# Editing an antibody Fv against an Acetobacteraceae oxidoreductase

The target is an oxidoreductase from Acetobacteraceae: MSIRGKVALVTGASSGIGAATARKLATEGAIVGLAARRKDRLDTLAAEITGAGGKAVALSTDVTDLTSCKAAADALIAQFGRIDVLVNNAGLMPLSNIDSLKVDEWQRMVDVNVSGVLNATAAVLPRMIAQHSGQIWRDRRTPD

The starting Fv, numbered sequentially along each chain: VH: DVQLKQSGPGLVQPSQSLSITCTVSGFSLTKYAIHWVRQSPGKGLEWLGVIYNNGKPDYNAAFISRLTISKDNSKSQVFFKMNSLQANDTGIYYCGRLNSQLSIEYWGQGTSVTVSS VL: DIQMTQTTSSLSASLGDRVTISCRASQDVLIFLNWYQQKPDGTVKLLIYYISKLQSGVPSRFSGSGSGTDYSLTISNLEQEDIATYFCQQSLDNPFTFGGGTKLEIK

All structures and binding effects described here are computed predictions, and none is a measurement.

Round 1. VL I31Y greatly weakens predicted binding to the target. In CDR-L1, the isoleucine rests against target helix residues Q79 and F80, but with tyrosine the model finds no reliable placement for the binder. The larger ring may not fit there. The starting design remains the current lead.

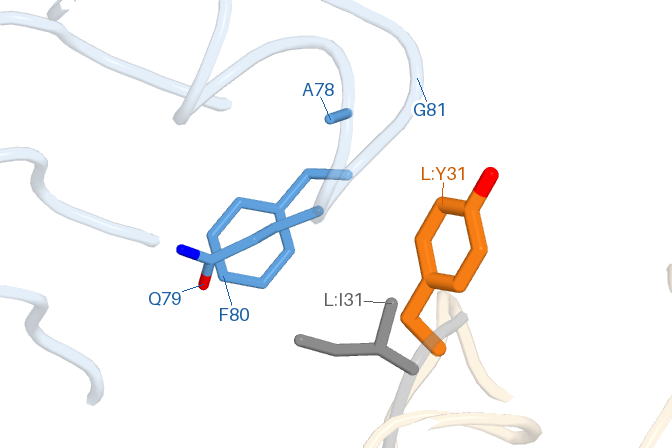
VL I31Y near target Q79 and F80, with the old side chain gray, the new one orange and target residues blue. The close-ups each come from a single predicted structure, whose polar contacts are dashed; the text goes by what most predictions agree on, which may be fewer bonds.

Round 2. Consider VL L92D. Relative to the current lead, predicted affinity is raised. This CDR-L3 position already hydrogen-bonds through its backbone to target K55, on a strand. Aspartate keeps that bond and adds a salt bridge to the lysine, which probably explains the gain. This design becomes the current lead.

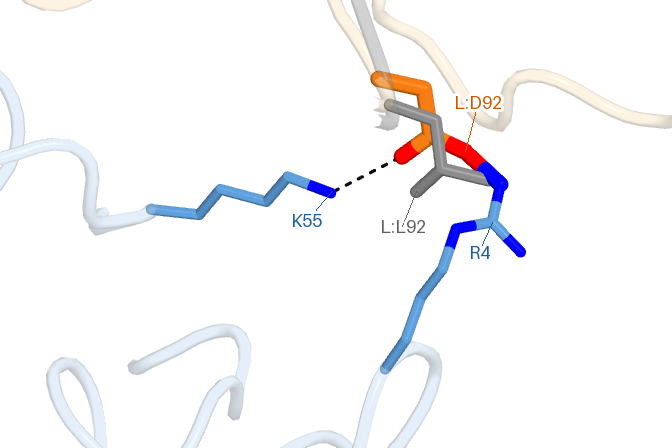
VL L92D with target R4 and K55.

Round 3. Compared with the current lead, the binder carrying VH N99G and VL D92F shows a loss of predicted affinity. Phenylalanine keeps the backbone bond to target K55 but cannot form the salt bridge. In CDR-H3, glycine only grazes target T50, as asparagine did. The lost charge pair is a plausible cause, though either edit could contribute. Both are dropped.

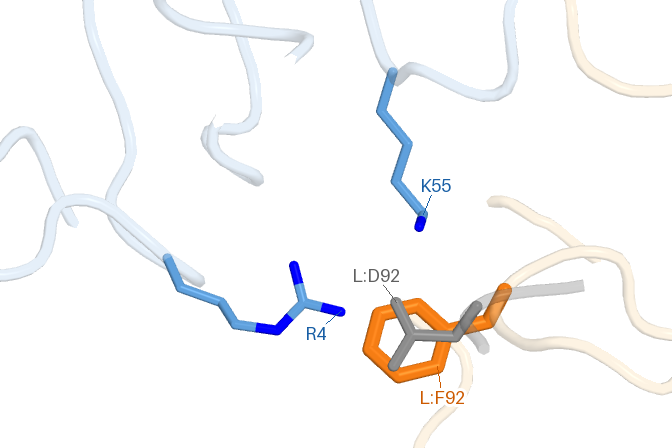
VL D92F with target R4 and K55.

Round 4. In terms of modelled binding, VH Y52H is a large step backward and is rejected. This CDR-H2 tyrosine lies over target G51, A52 and G53, where a helix ends in a loop. Such small residues leave backbone exposed for a broad ring to cover. Histidine, smaller and more polar, may cover it poorly, and the binder no longer docks convincingly.

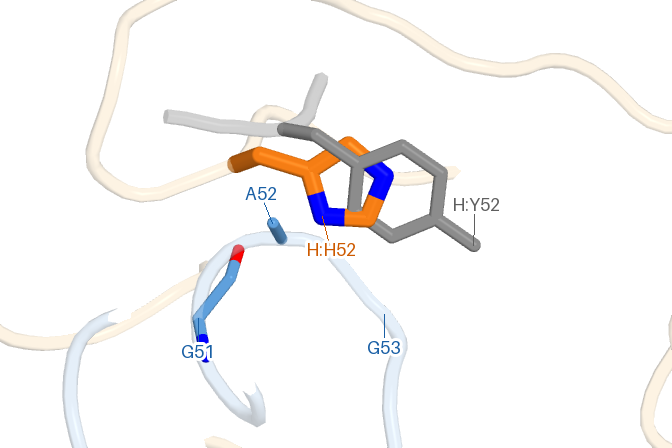
VH Y52H with target G51, A52 and G53.

Round 5. Predicted binding after VH S100Y and VL L30I is much weaker. The CDR-H3 serine touches target A46; tyrosine keeps that contact, reaches T50 and hydrogen-bonds to D43. In CDR-L1, isoleucine sits more firmly against target I31 than leucine did. These added contacts do not explain the loss, and neither edit is kept.

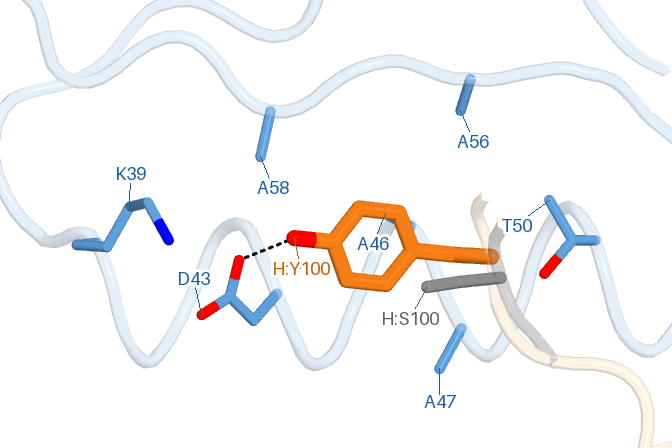
VH S100Y with target D43, A46, T50 and their neighbors.

Round 6. Together, VH N99Q and VL L30P weaken predicted binding. Glutamine, like asparagine, only brushes target T50, while proline gives up leucine's faint contact with target I31. Proline could also distort CDR-L1, but the two effects cannot be separated. The current lead stands.

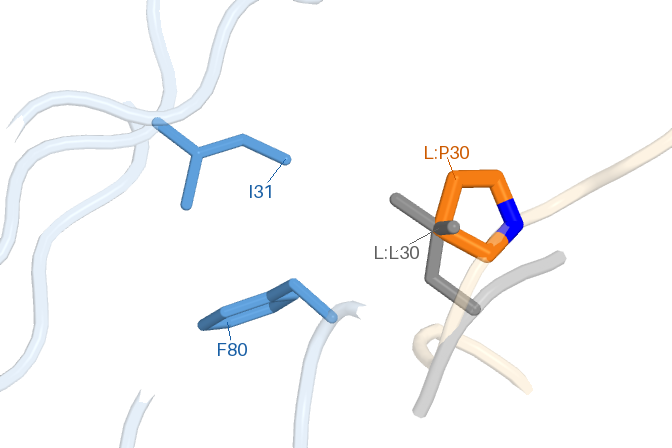
VL L30P with target I31 and F80.

Round 7. Consider VH N99D alone. Predicted affinity is lowered, so asparagine stays. Aspartate has nearly the same shape and makes the same glancing contact with target T50, which leaves the loss unexplained. Perhaps the neutral amide helps hold CDR-H3 in shape.

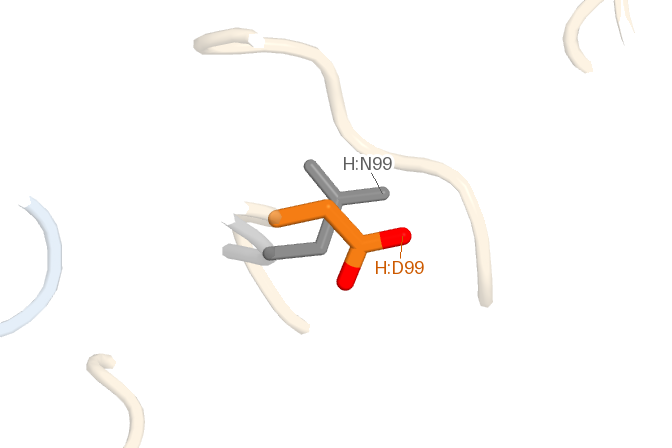
VH N99D, with no target residue close enough to draw.

Round 8. Compared with the current lead, the binder carrying VL F32V shows a large loss of predicted affinity. The CDR-L1 phenylalanine lies against target K55 and F80, and with valine no dependable complex emerges. Valine is probably too short to span the lysine's hydrocarbon stem and the target's ring. The edit is discarded.

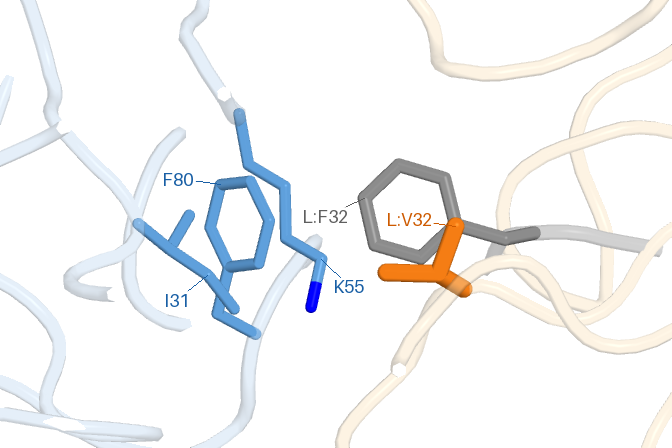
VL F32V with target I31, K55 and F80.

Round 9. In terms of predicted binding, VH A33S with VL F32W is an improvement. Tryptophan keeps the contacts with target K55 and F80 and also reaches target I31. In CDR-H1, serine sits on target G51 as alanine did, and nearby VH K31 gains packing and a salt bridge with target E48. A larger ring filling more space fits round 8, but neither edit is tested alone. Both enter the current lead.

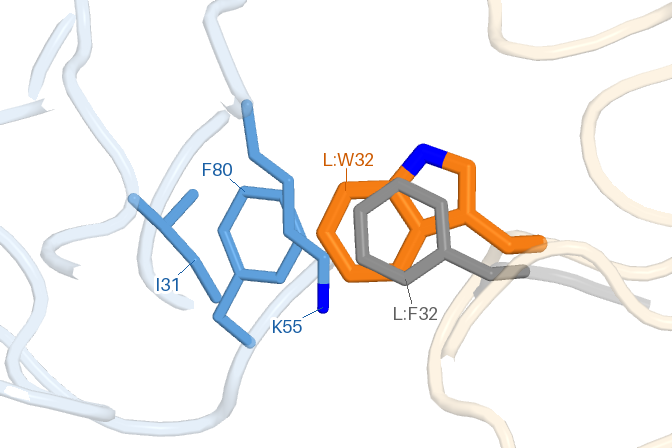
VL F32W with target I31, K55 and F80.

Round 10. Predicted binding after VH S100Q and VL N94L is weaker. Serine now touches target A46 and A47, whereas glutamine touches only A46, and VH K31 loses its hold on target E48. VL position 94, in CDR-L3, makes no lasting contact either way. The thinner contact with the helix may matter, though the responsible edit is unclear. Neither is retained.

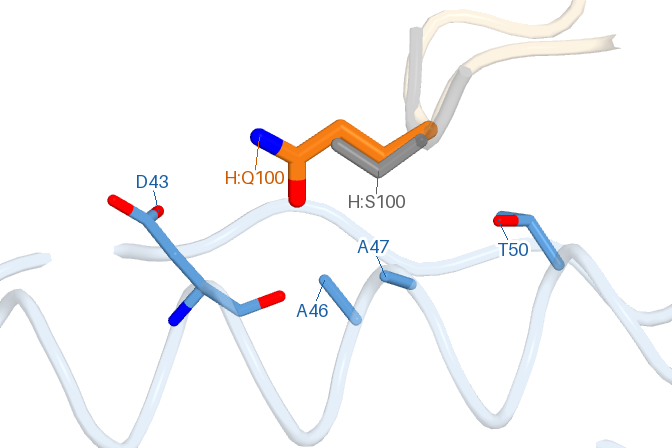
VH S100Q with target D43, A46, A47 and T50.

Round 11. VH Y32K weakens predicted binding and is set aside. The CDR-H1 tyrosine rests on target A47, which lysine hardly reaches, and the salt bridge from VH K31 to target E48 disappears. The ring probably suits this small nonpolar patch better than a flexible, charged chain does.

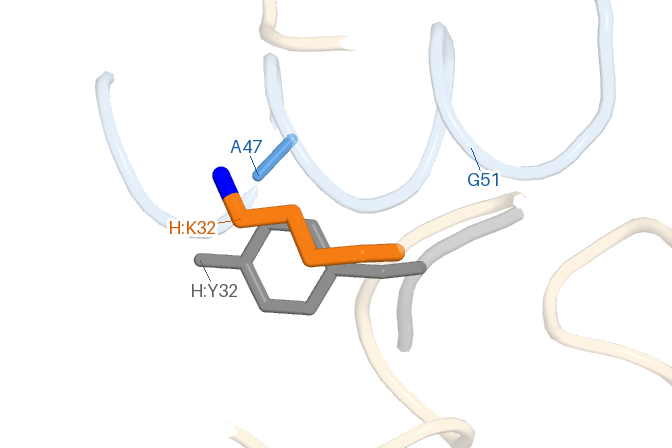
VH Y32K with target A47 and G51.

Round 12. Consider VH K31I, S100Q and Q101H together. Predicted affinity is raised, and all three join the current lead. Isoleucine trades the salt bridge with target E48 for nonpolar contact with A47. Glutamine at 100 keeps both target A46 and A47 this time, while position 101 stays clear of the target. VH N99 gains a backbone hydrogen bond to target T50. Closer seating on the helix may explain the gain, but no single edit can take the credit. S100Q, part of a losing pair in round 10, is at least tolerated here.

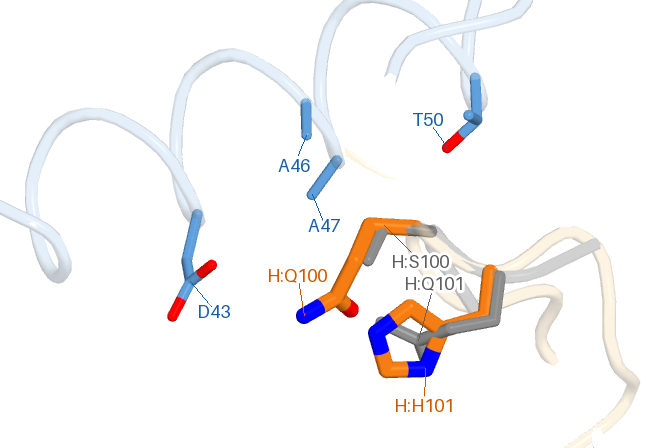
VH S100Q and Q101H with target D43, A46, A47 and T50.

Round 13. Compared with the current lead, the binder carrying VH S33V and L102P shows a large loss of predicted affinity. The CDR-H3 leucine spans target T50 and K55, but proline just skims T50. Valine still touches target G51, and VH N53 gains a hydrogen bond to that glycine's backbone. Lost packing or a bent loop could be responsible, as could valine's bulk. Both edits are rejected.

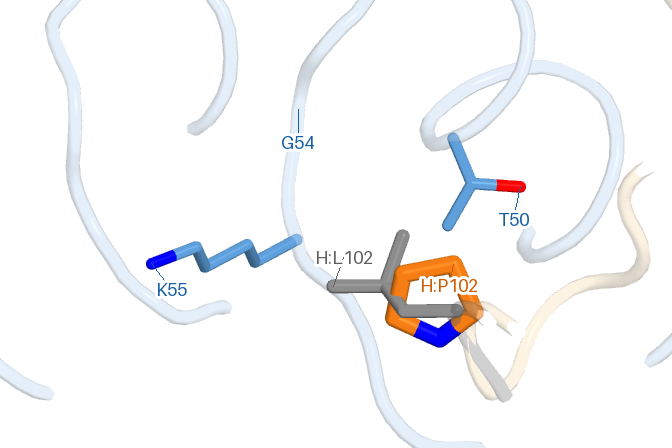
VH L102P with target T50, G54 and K55.

Round 14. In terms of modelled binding, VH L102F with VL Y50E is a step backward. Phenylalanine adds target G53 and G54 to leucine's contacts, and VL W32 picks up target I31, but VH N99 loses its backbone bond to T50. In CDR-L2, glutamate swaps tyrosine's light touch on target A56 and V57 for one on Q79. The ring may displace CDR-H3, or the new charge may be unwelcome. The current lead is unchanged.

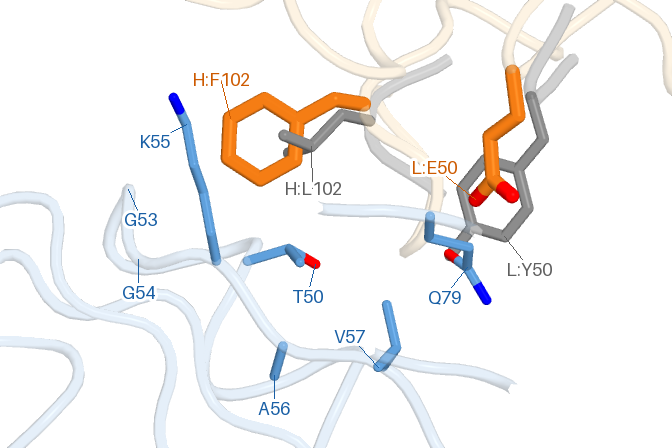
VH L102F and VL Y50E with target T50, G53 through V57, and Q79.

Round 15. Predicted binding after VL Y50T is about the same, and the edit is not adopted. Threonine loses the marginal contacts with target A56 and V57, suggesting that they contribute little. Losing the tyrosine is therefore unlikely to explain round 14 by itself.

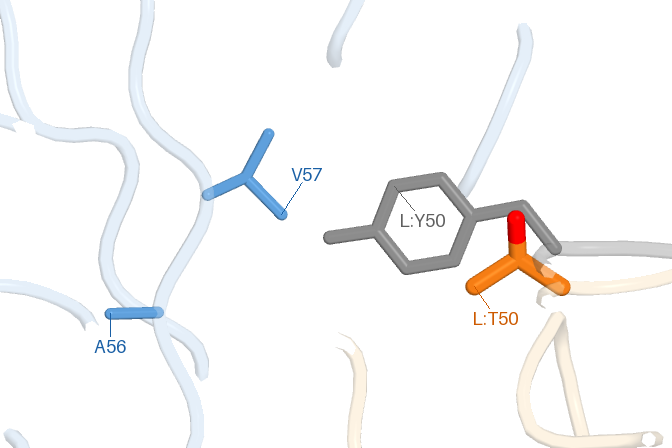
VL Y50T with target A56 and V57.

Round 16. VH I34V with VL S52T leaves predicted binding essentially unchanged. These conservative edits, in CDR-H1 and CDR-L2, make no sustained target contact before or after, which fits the neutral result. Neither is carried forward.

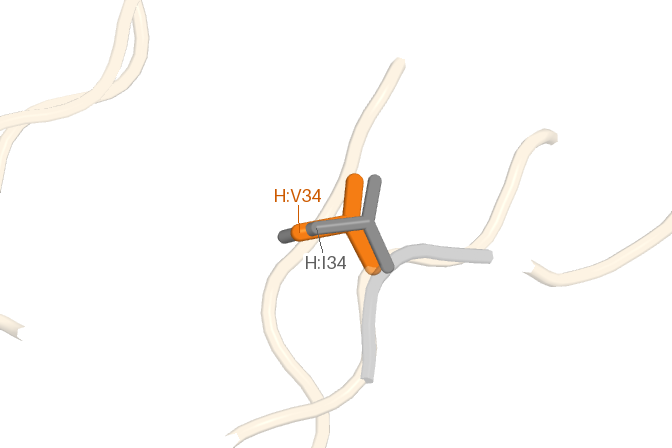
VH I34V, with no target residue close enough to draw.

Round 17. Consider VH I34V with VH S103A, in CDR-H3. Predicted affinity is neither clearly raised nor lowered. Neither position engages the target. Elsewhere, VH I31 gains contact with target E48 and VL W32 with target I31, without evident benefit. The current lead stays.

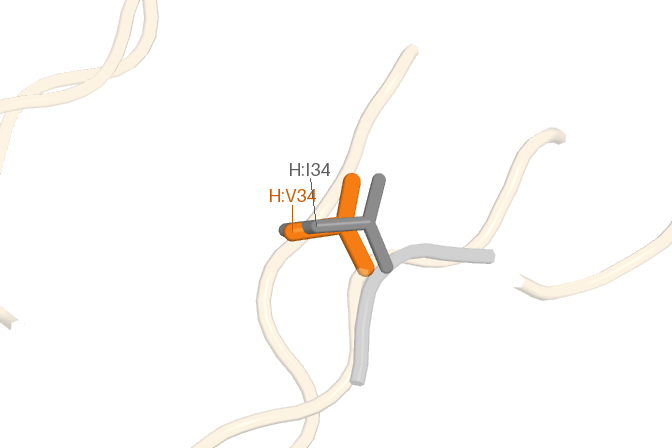
VH I34V, shown without target residues because none lies near enough.

The best design is the one from round 12, carrying VH K31I, A33S, S100Q and Q101H with VL F32W and L92D. Its interface is modelled with confidence, and it is predicted to bind far better than the start.

Its sequence is: VH: DVQLKQSGPGLVQPSQSLSITCTVSGFSLTIYSIHWVRQSPGKGLEWLGVIYNNGKPDYNAAFISRLTISKDNSKSQVFFKMNSLQANDTGIYYCGRLNQHLSIEYWGQGTSVTVSS VL: DIQMTQTTSSLSASLGDRVTISCRASQDVLIWLNWYQQKPDGTVKLLIYYISKLQSGVPSRFSGSGSGTDYSLTISNLEQEDIATYFCQQSDDNPFTFGGGTKLEIK

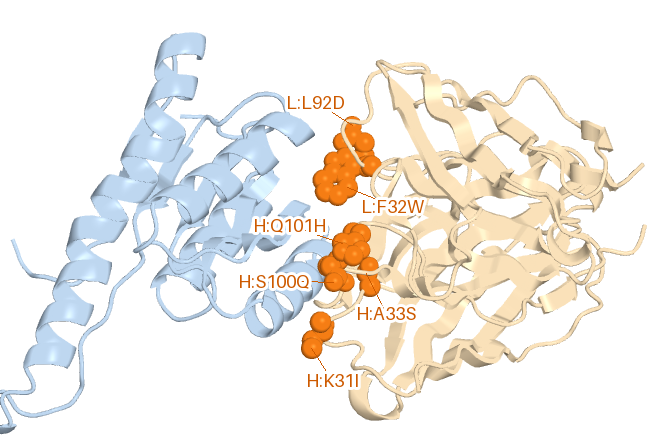
The final complex, with the target pale blue, the binder pale orange and side chains that differ from the start as orange spheres.

The predictions favor a binder that covers the target's helix end and engages K55 and F80 beside it. Single edits give the clearest guidance: aspartate at VL 92 to pair with target K55, tyrosine at VH 52 over target A52 and G53, tyrosine at VH 32 on target A47, and isoleucine rather than tyrosine at VL 31 against target Q79 and F80. They also favor asparagine over aspartate at VH 99 and a large aromatic at VL 32, where the best design has tryptophan.

Support is less direct for a small residue at VH 33 facing target G51, leucine at VH 102 across T50 and K55, and VH I31 and Q100 on the helix's alanines. VH N53, never edited, hydrogen-bonds to the backbone of target E48 and G51.

The predictions argue against shrinking the aromatics at VH 52 and VL 32 or placing lysine at VH 32. More tentatively, they disfavor proline at VL 30 or VH 102 and bulky rings at VH 100 or 102. Additional contacts alone do not ensure better predicted binding.